Substitutions in a nanobody designed against human Protein C10

The nanobody covered a largely helical surface of human Protein C10, where methionine and leucine side chains formed a hydrophobic patch bordered by lysines and loops.

Target sequence: ASASTQPAALSAEQAKVVLAEVIQAFSAPENAVRMDEARDNACNDMGKMLQFVLPVATQIQQEVIKAYGFSCDGEGVLKFARLVKSYEAQDPEIASLSGKLKALFLPPMTLPPHGPAAGGSVAAS

Starting nanobody: QLQLVESGGGLVQAGGSMRLSCAASRNADDYLWGWHRQAPGKQRELVAKIADDRTEYADSVKGRFTISRDNTKNTVYLQMNSLKVEDTAVYYCAAMDFLLPELYWGQGTQVTVSS

Predicted structure:
């Protein structure tokens, strides 16, 4: 098969659409709960962010970007990120959307009183 | 591979100031950076982080510590003012690409605050 399922280059406008859809996916109730739980487990430690938050965030992104020809794995998310980065300098809206996406991975350390104090001592092993 | 080298630690009197540096071996402009510390017998904790132009701090250091970045030097700094004995710890610089499952650590620099 001539499976060029790899994306060609998306235009800046197409990249904005995909990026907005990715960001919206994090707001879906199921995904918001998954991310809140992951952040609670990761509060105050970048090593725990890698362990708990990044896999969930990657999976949510993969589910969206596969519709646009990206592979359903870590390589697909990486290619999407490189595409977005290529537009950030020239497109302020893409830069803004990219910043919102990054913020979803890196919650504020001064969160409202929920899980961080209670959940931060879960044994890592 | 990204290497991080901390410098600037040492002994300082309570109430004093100290600036830590973390030099990266290559450009890492789009990474999340953080300073962690680990006091004897305690768990490592993140005290300051920076991504792009956004900074955040642990409550225990807010108003006293400032994280900043000089992209022209691939270096992240932690300015620590009004130091307290409880700030005594090994301080670690860390950097993470938000899309890759990789986290890079420096070897740490000791900060000792004497009363």
């Amino acid at each position: 098969a001539s499976a060029s399922t790899q994306p060609a280059a998306l235009s800046a406008e197409q990249a904005k659409v995909v990026l907005a859809e990715v960001i919206q996916a994090f707001s879906a109730p199921e995904n918001a709960v998954r991310m809140d739980e992951a952040r609670d487990n990761a509060c105050n430690d970048m090593g725990k962010m890698l362990q708990f938050v990044l896999p969930v965030a990657t999976q949510i992104q993969q589910e969206v970007i596969k519709a646009y020809g990206f592979s359903c794995d870590g390589e697909g998310v990486l290619k999407f990120a490189r595409l977005v980065k290529s537009y950030e300098a020239q497109d302020p809206e893409i830069a803004s959307l990219s910043g919102k996406l990054k913020a979803l991975f890196l919650p504020p350390m001064t969160l409202p009183p929920h899980g961080p104090a209670a959940g931060g001592s879960v044994a890592a092993s | 591979q990204l290497q991080l080298v901390e410098s600037g630690g040492g002994l300082v009197q309570a109430g004093g100031s100290m600036r830590l540096s973390c030099a990266a071996s290559r450009n890492a402009d789009d990474y999340l950076w953080g300073w962690h510390r680990q006091a004897p017998g305690k768990q490592r904790e993140l005290v300051a982080k920076i991504a792009d132009d956004r900074t955040e701090y642990a409550d225990s250091v807010k108003g006293r510590f400032t994280i900043s970045r000089d992209n022209t030097k691939n270096t992240v700094y932690l300015q620590m003012n009004s130091l307290k004995v409880e700030d005594t710890a090994v301080y670690y610089c860390a950097a993470m690409d938000f899309l890759l499952p990789e986290l890079y650590w420096g070897q740490g620099t000791q900060v000792t605050v004497s009363s």

All structures and binding outcomes were computational predictions, and none was tested by experiment. Numbering ran sequentially along each chain and followed no antibody scheme.

In the starting model, binder residues L32, H36, L46, A94 and L103 surrounded target M46. Binder R44 and D52 formed salt bridges with target D45 and K102, respectively. Each step modified the best design so far, termed the parent sequence.

Step 1. Of the starting sequence and its D52G/P101Y/L103A variant, the better predicted binder was the starting sequence, which was retained. In CDR3, Y101 gained a hydrogen bond to target T58, but A103 touched target L50 in place of M46. In CDR2, G52 lost the salt bridge to target K102. Framework hydrogen bonds to target N44 and M46 also disappeared, so the losses probably outweighed the gains.

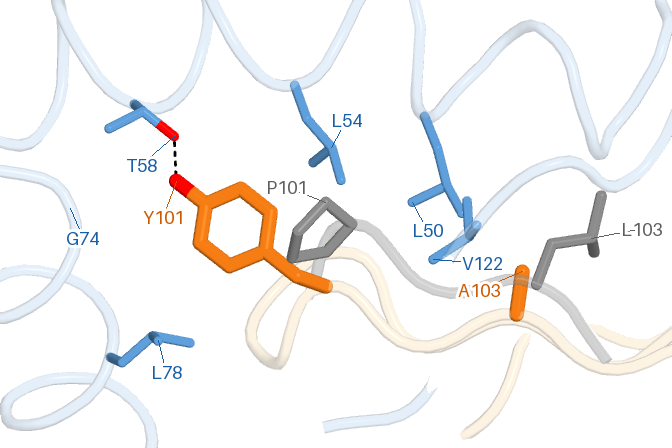
P101Y and L103A near target L50, L54, T58 and L78, with the old binder laid onto the new pose (old side chains gray, new ones orange, target residues blue). Each close-up shows one of several predicted models, with close polar atoms joined by dashes; the text counts only contacts that most of the models share.

Step 2. The E56D/M96F/L99D mutant looked like a slight improvement in predicted binding and became the parent sequence. In CDR3, D99 exchanged leucine's contact with target A81 for a salt bridge to K85. Binder D56 still touched target M109, and F96 still met target M49 and L50. The charge pair was a plausible source of the gain, although no substitution was isolated.

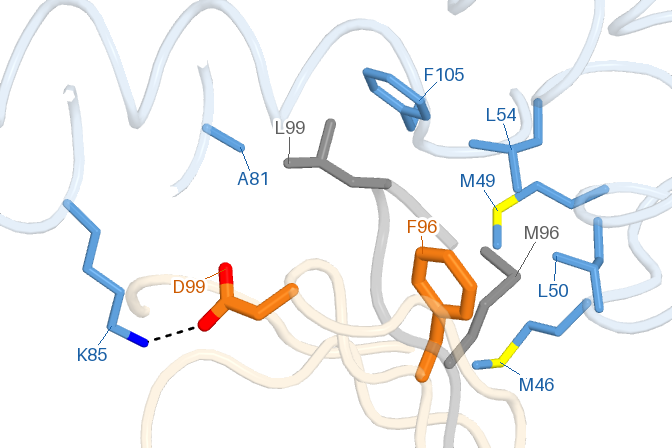
M96F and L99D with target M49, L50, A81 and K85.

Step 3. Once D56E, D99L and L103A were introduced, the predicted interaction weakened sharply, and the variant was discarded. The nanobody could not be placed reliably, leaving no new contacts to interpret. Removing both the acid paired with target K85 and a leucine resting against target M46 may have been responsible.

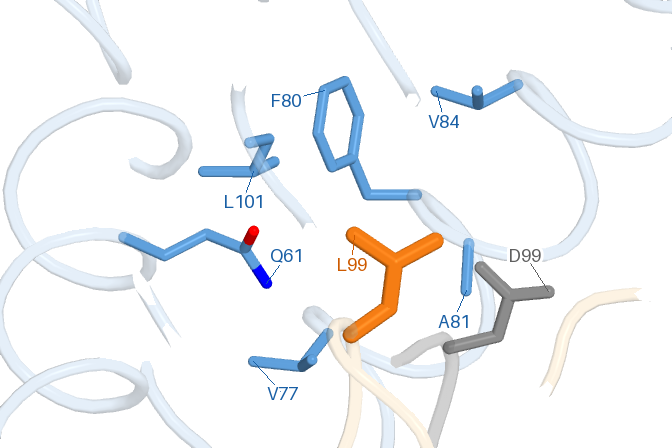
D99L near target V77, F80, A81 and V84, with the old binder laid onto the new pose.

Step 4. In this binder, D30E reduced predicted binding and was not kept. The CDR1 aspartate had paired with target K85, whereas the longer glutamate paired with K102 and remained near the like-charged target E88. Nearby, binder L32 lost contact with target M49 and L106. Because charge was conserved, side-chain length appeared to matter here.

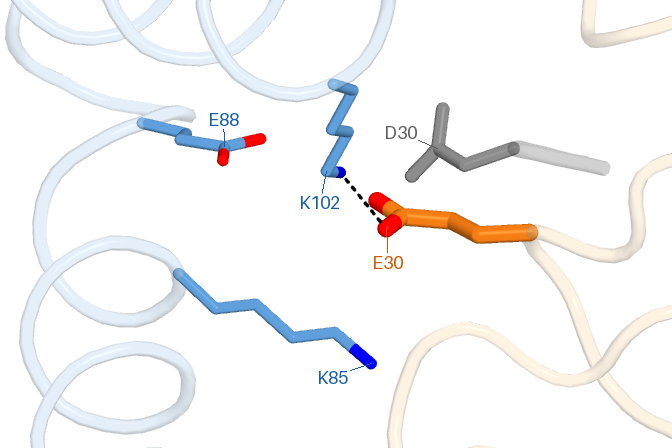
D30E with target K85, E88 and K102.

Step 5. Between the parent sequence and the D99E/L100W/L103F variant, the prediction favored the parent. The aromatics extended CDR3's contacts, W100 to target L78 and R82, and F103 across target M46, G47, M49 and L50. However, E99 did not maintain the salt bridge to target K85, and binder L32 came away from target M46 and M49. The added bulk may have disturbed the existing fit.

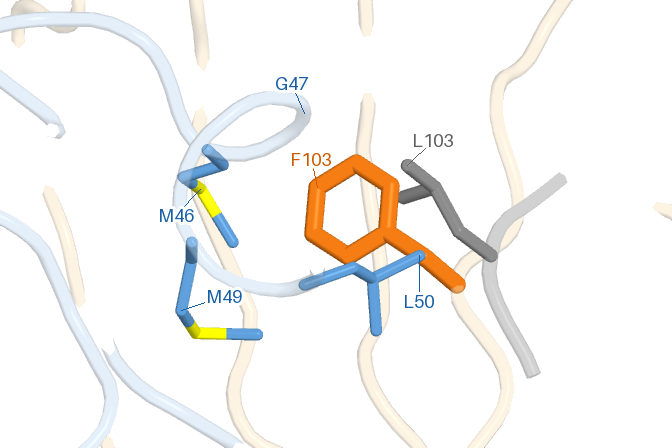
L103F with target M46, G47, M49 and L50.

Step 6. The R54L/D56M/F98Q mutant looked like a large setback in predicted binding and was dropped. No trustworthy arrangement of the complex emerged. In the parent, R54 had only grazed target A103, D56 had touched target M109, and F98 had lain against target K102 and F105. Replacing that CDR3 ring with a polar amide could have been costly, but the CDR2 substitutions could also have contributed.

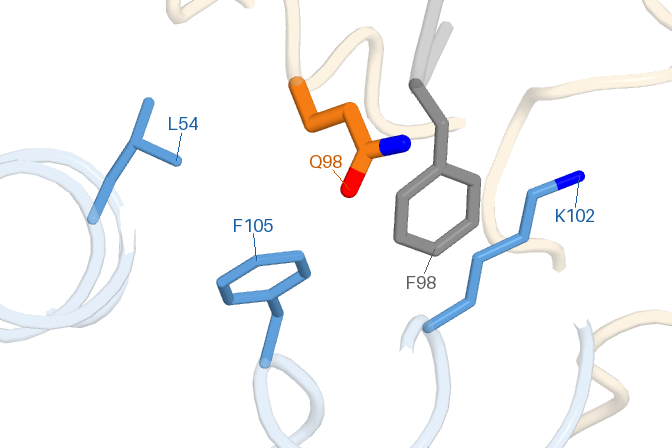
F98Q with target L54, K102 and F105.

Step 7. Once F96M restored the original CDR3 methionine, the modelled interaction strengthened. Phenylalanine had contacted target M49 and L50, whereas methionine reached M46, L50 and L54, and binder F98 gained contacts with target L54 and L106. The flexible chain probably fitted this hydrophobic patch better than a rigid ring. The variant became the parent sequence, still carrying E56D and L99D.

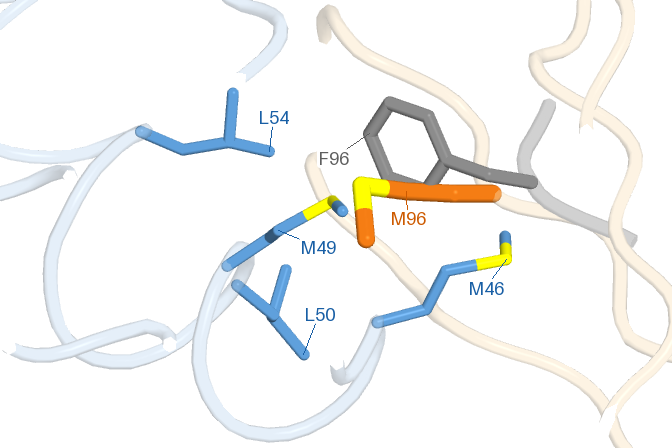
F96M with target M46, M49, L50 and L54.

Step 8. Together, D56Y, M96V and L100V greatly reduced predicted binding and were rejected. The nanobody shifted, with Y56 leaving target M109 for N44 and P107, and the shorter V96 no longer reaching target L50 or L54. Binder L46 lost its backbone hydrogen bond to target N44. V100 made no stable contact, but leucine had scarcely touched target L78, making the other substitutions likelier causes.

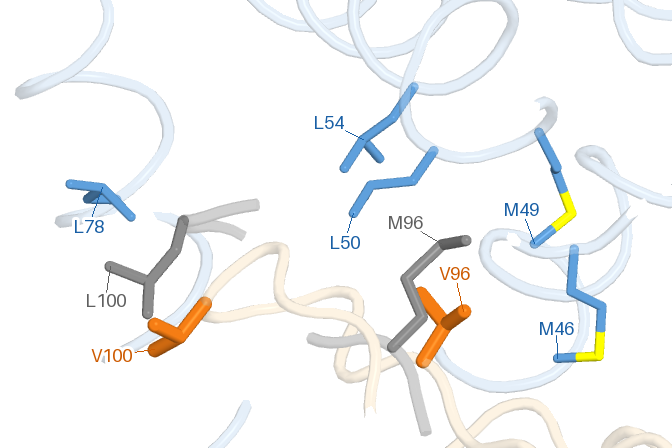
M96V and L100V with target M46, M49, L50, L54 and L78.

Step 9. Of the parent sequence and the D56E/M96F/D99L variant, the parent was expected to bind better. E56 lacked aspartate's hydrogen bond to the target M109 backbone, F96 again missed target M46 and L54, and L99 lay against target K85 without complementing its charge. This variant differed from that of step 3 only in retaining L103, and it could be placed on the target, which suggested that this leucine supported the interface.

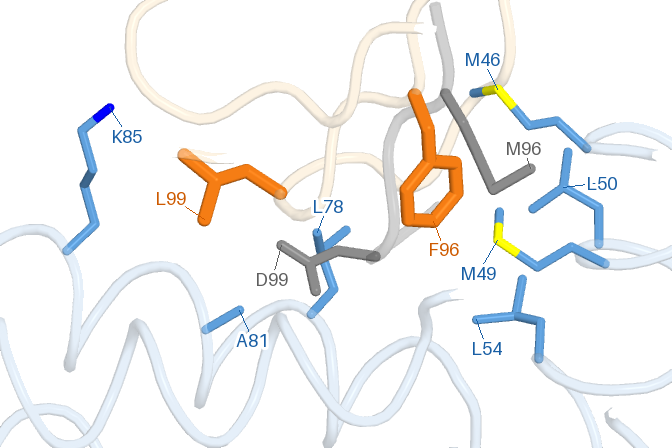
M96F and D99L with target M49, L50, L54, A81 and K85.

Step 10. The D52Y/D99L/P101R mutant appeared weaker in the prediction and was set aside. Y52 and R101 formed hydrogen bonds with target K102 and T58, respectively, but the nanobody moved, carrying L99 from target A81 to K102 and F105. Binder K49 and D56 lost their hydrogen bonds to the target backbone at P107 and M109, and the new bonds apparently did not compensate.

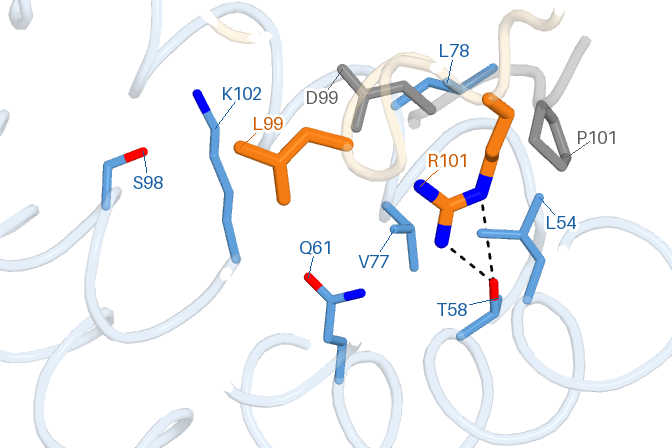
D99L and P101R with target L54, T58, L78 and K102.

Step 11. Once K49F, A51I and L100V were introduced, the predicted interaction strengthened greatly, and the variant became the parent sequence. In CDR2, F49 gave up lysine's hydrogen bond to the target P107 backbone and lay across L106, P107 and M109. I51 reached target K102 and L106, where alanine had hardly made contact. V100 remained peripheral, so hydrophobic coverage of this target loop was the likeliest explanation, although individual contributions were unresolved.

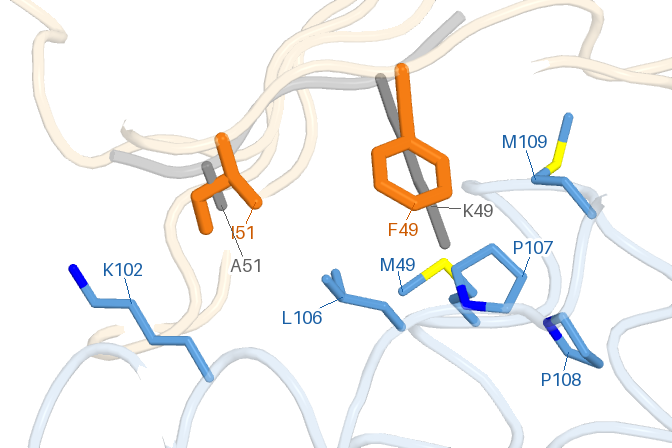
K49F and A51I with target K102, L106, P107 and M109.

Step 12. In this background, L32W, F49Y and A94L sharply reduced computed binding and were not retained. Each side chain grew, yet each lost contact: W32 with target M49 and L106, Y49 with target P107, and L94 almost entirely with target M46. Binder I51 also separated from target K102 and L106. Crowding at the center of the interface may have pushed the surfaces apart.

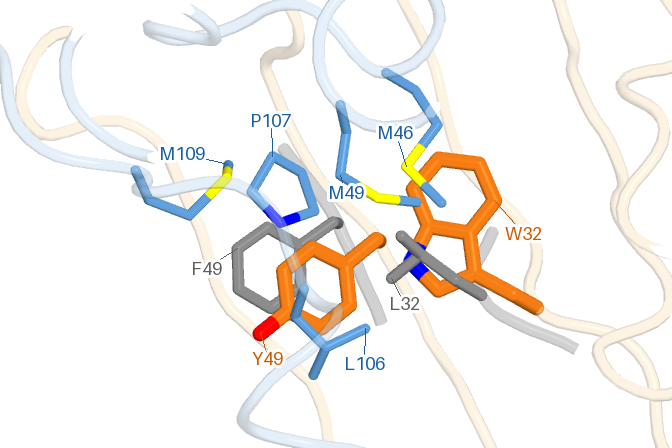
F49Y and L32W with target M46, M49, L106, P107 and M109.

Step 13. Between the parent sequence and the F98I variant, the better predicted binder was the parent. The CDR3 phenylalanine had spanned target M49, L54, K102 and F105, whereas isoleucine reached only F105. Hydrophobicity alone thus seemed insufficient, and the breadth of the ring probably mattered.

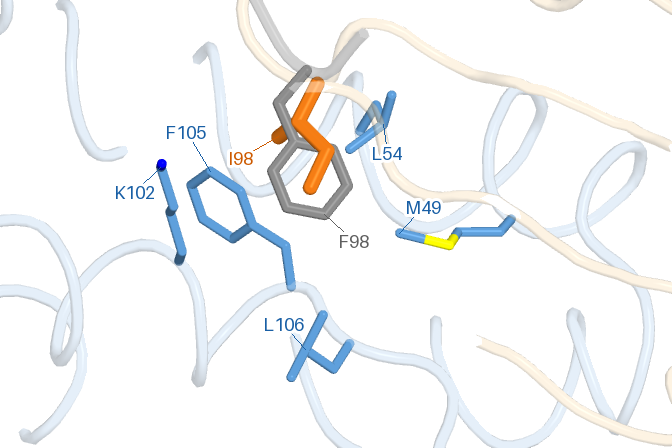
F98I with target M49, L54, K102 and F105.

Step 14. The I51L/M96F/P101R mutant looked like a loss in predicted binding and was not adopted. L51 kept isoleucine's partners, and R101 gained a hydrogen bond to target Q61 while giving up proline's contact with target L50. F96 lost target M46 and M49, and binder F98 lost target L54. These losses agreed with the preference for methionine in step 7, without establishing M96F as the sole cause.

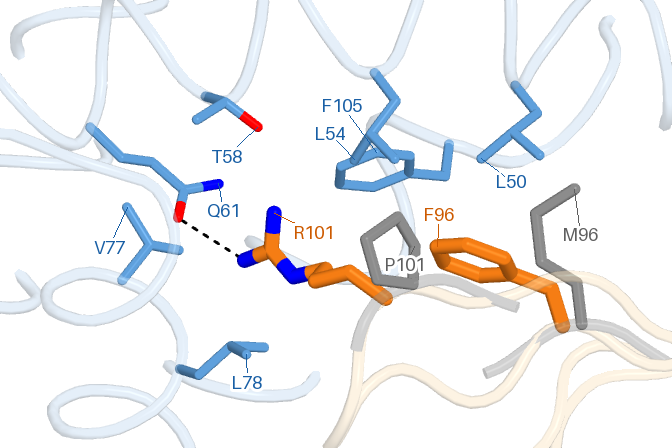
M96F and P101R with target L50, L54, Q61 and L78.

The best design overall came from step 11. It carried K49F, A51I, E56D, L99D and L100V, had a confidently modelled interface, and was predicted to bind far better than the starting nanobody.

Final nanobody: QLQLVESGGGLVQAGGSMRLSCAASRNADDYLWGWHRQAPGKQRELVAFIIDDRTDYADSVKGRFTISRDNTKNTVYLQMNSLKVEDTAVYYCAAMDFDVPELYWGQGTQVTVSS

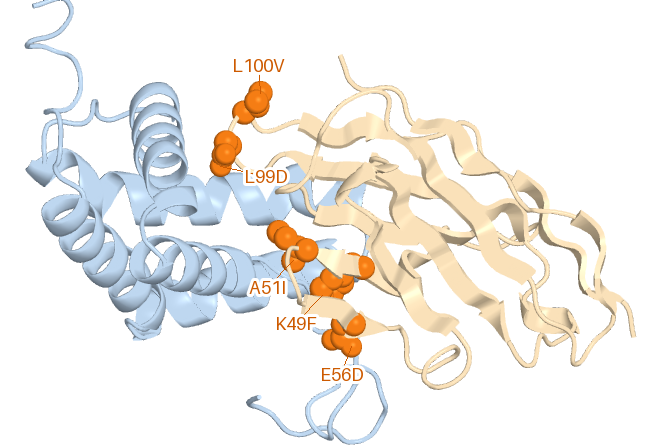
The final complex, with the target pale blue, the binder pale orange and side chains that differ from the start as orange spheres.

Taken together, the predictions favored closely fitted hydrophobic contacts with complementary charges at the rim. Target M46 was enclosed by binder L32, H36, L46, A94 and L103. The adjoining helical surface was best served by a flexible methionine at binder position 96 and an aromatic ring at 98, with P101 alongside. The target loop from L106 to M109 favored substantial nonpolar side chains at binder positions 49 and 51. At the rim, the preferred design paired binder D30 and D99 with target K85, D52 with target K102, and R44 with target D45, while D56 lay against target M109.

The predictions disfavored glutamate at binder position 30, phenylalanine at 96 and isoleucine at 98. Less certainly, combined substitutions argued against adding bulk around target M46, shortening binder L103, or gaining peripheral hydrogen bonds through position 101 at the expense of established contacts.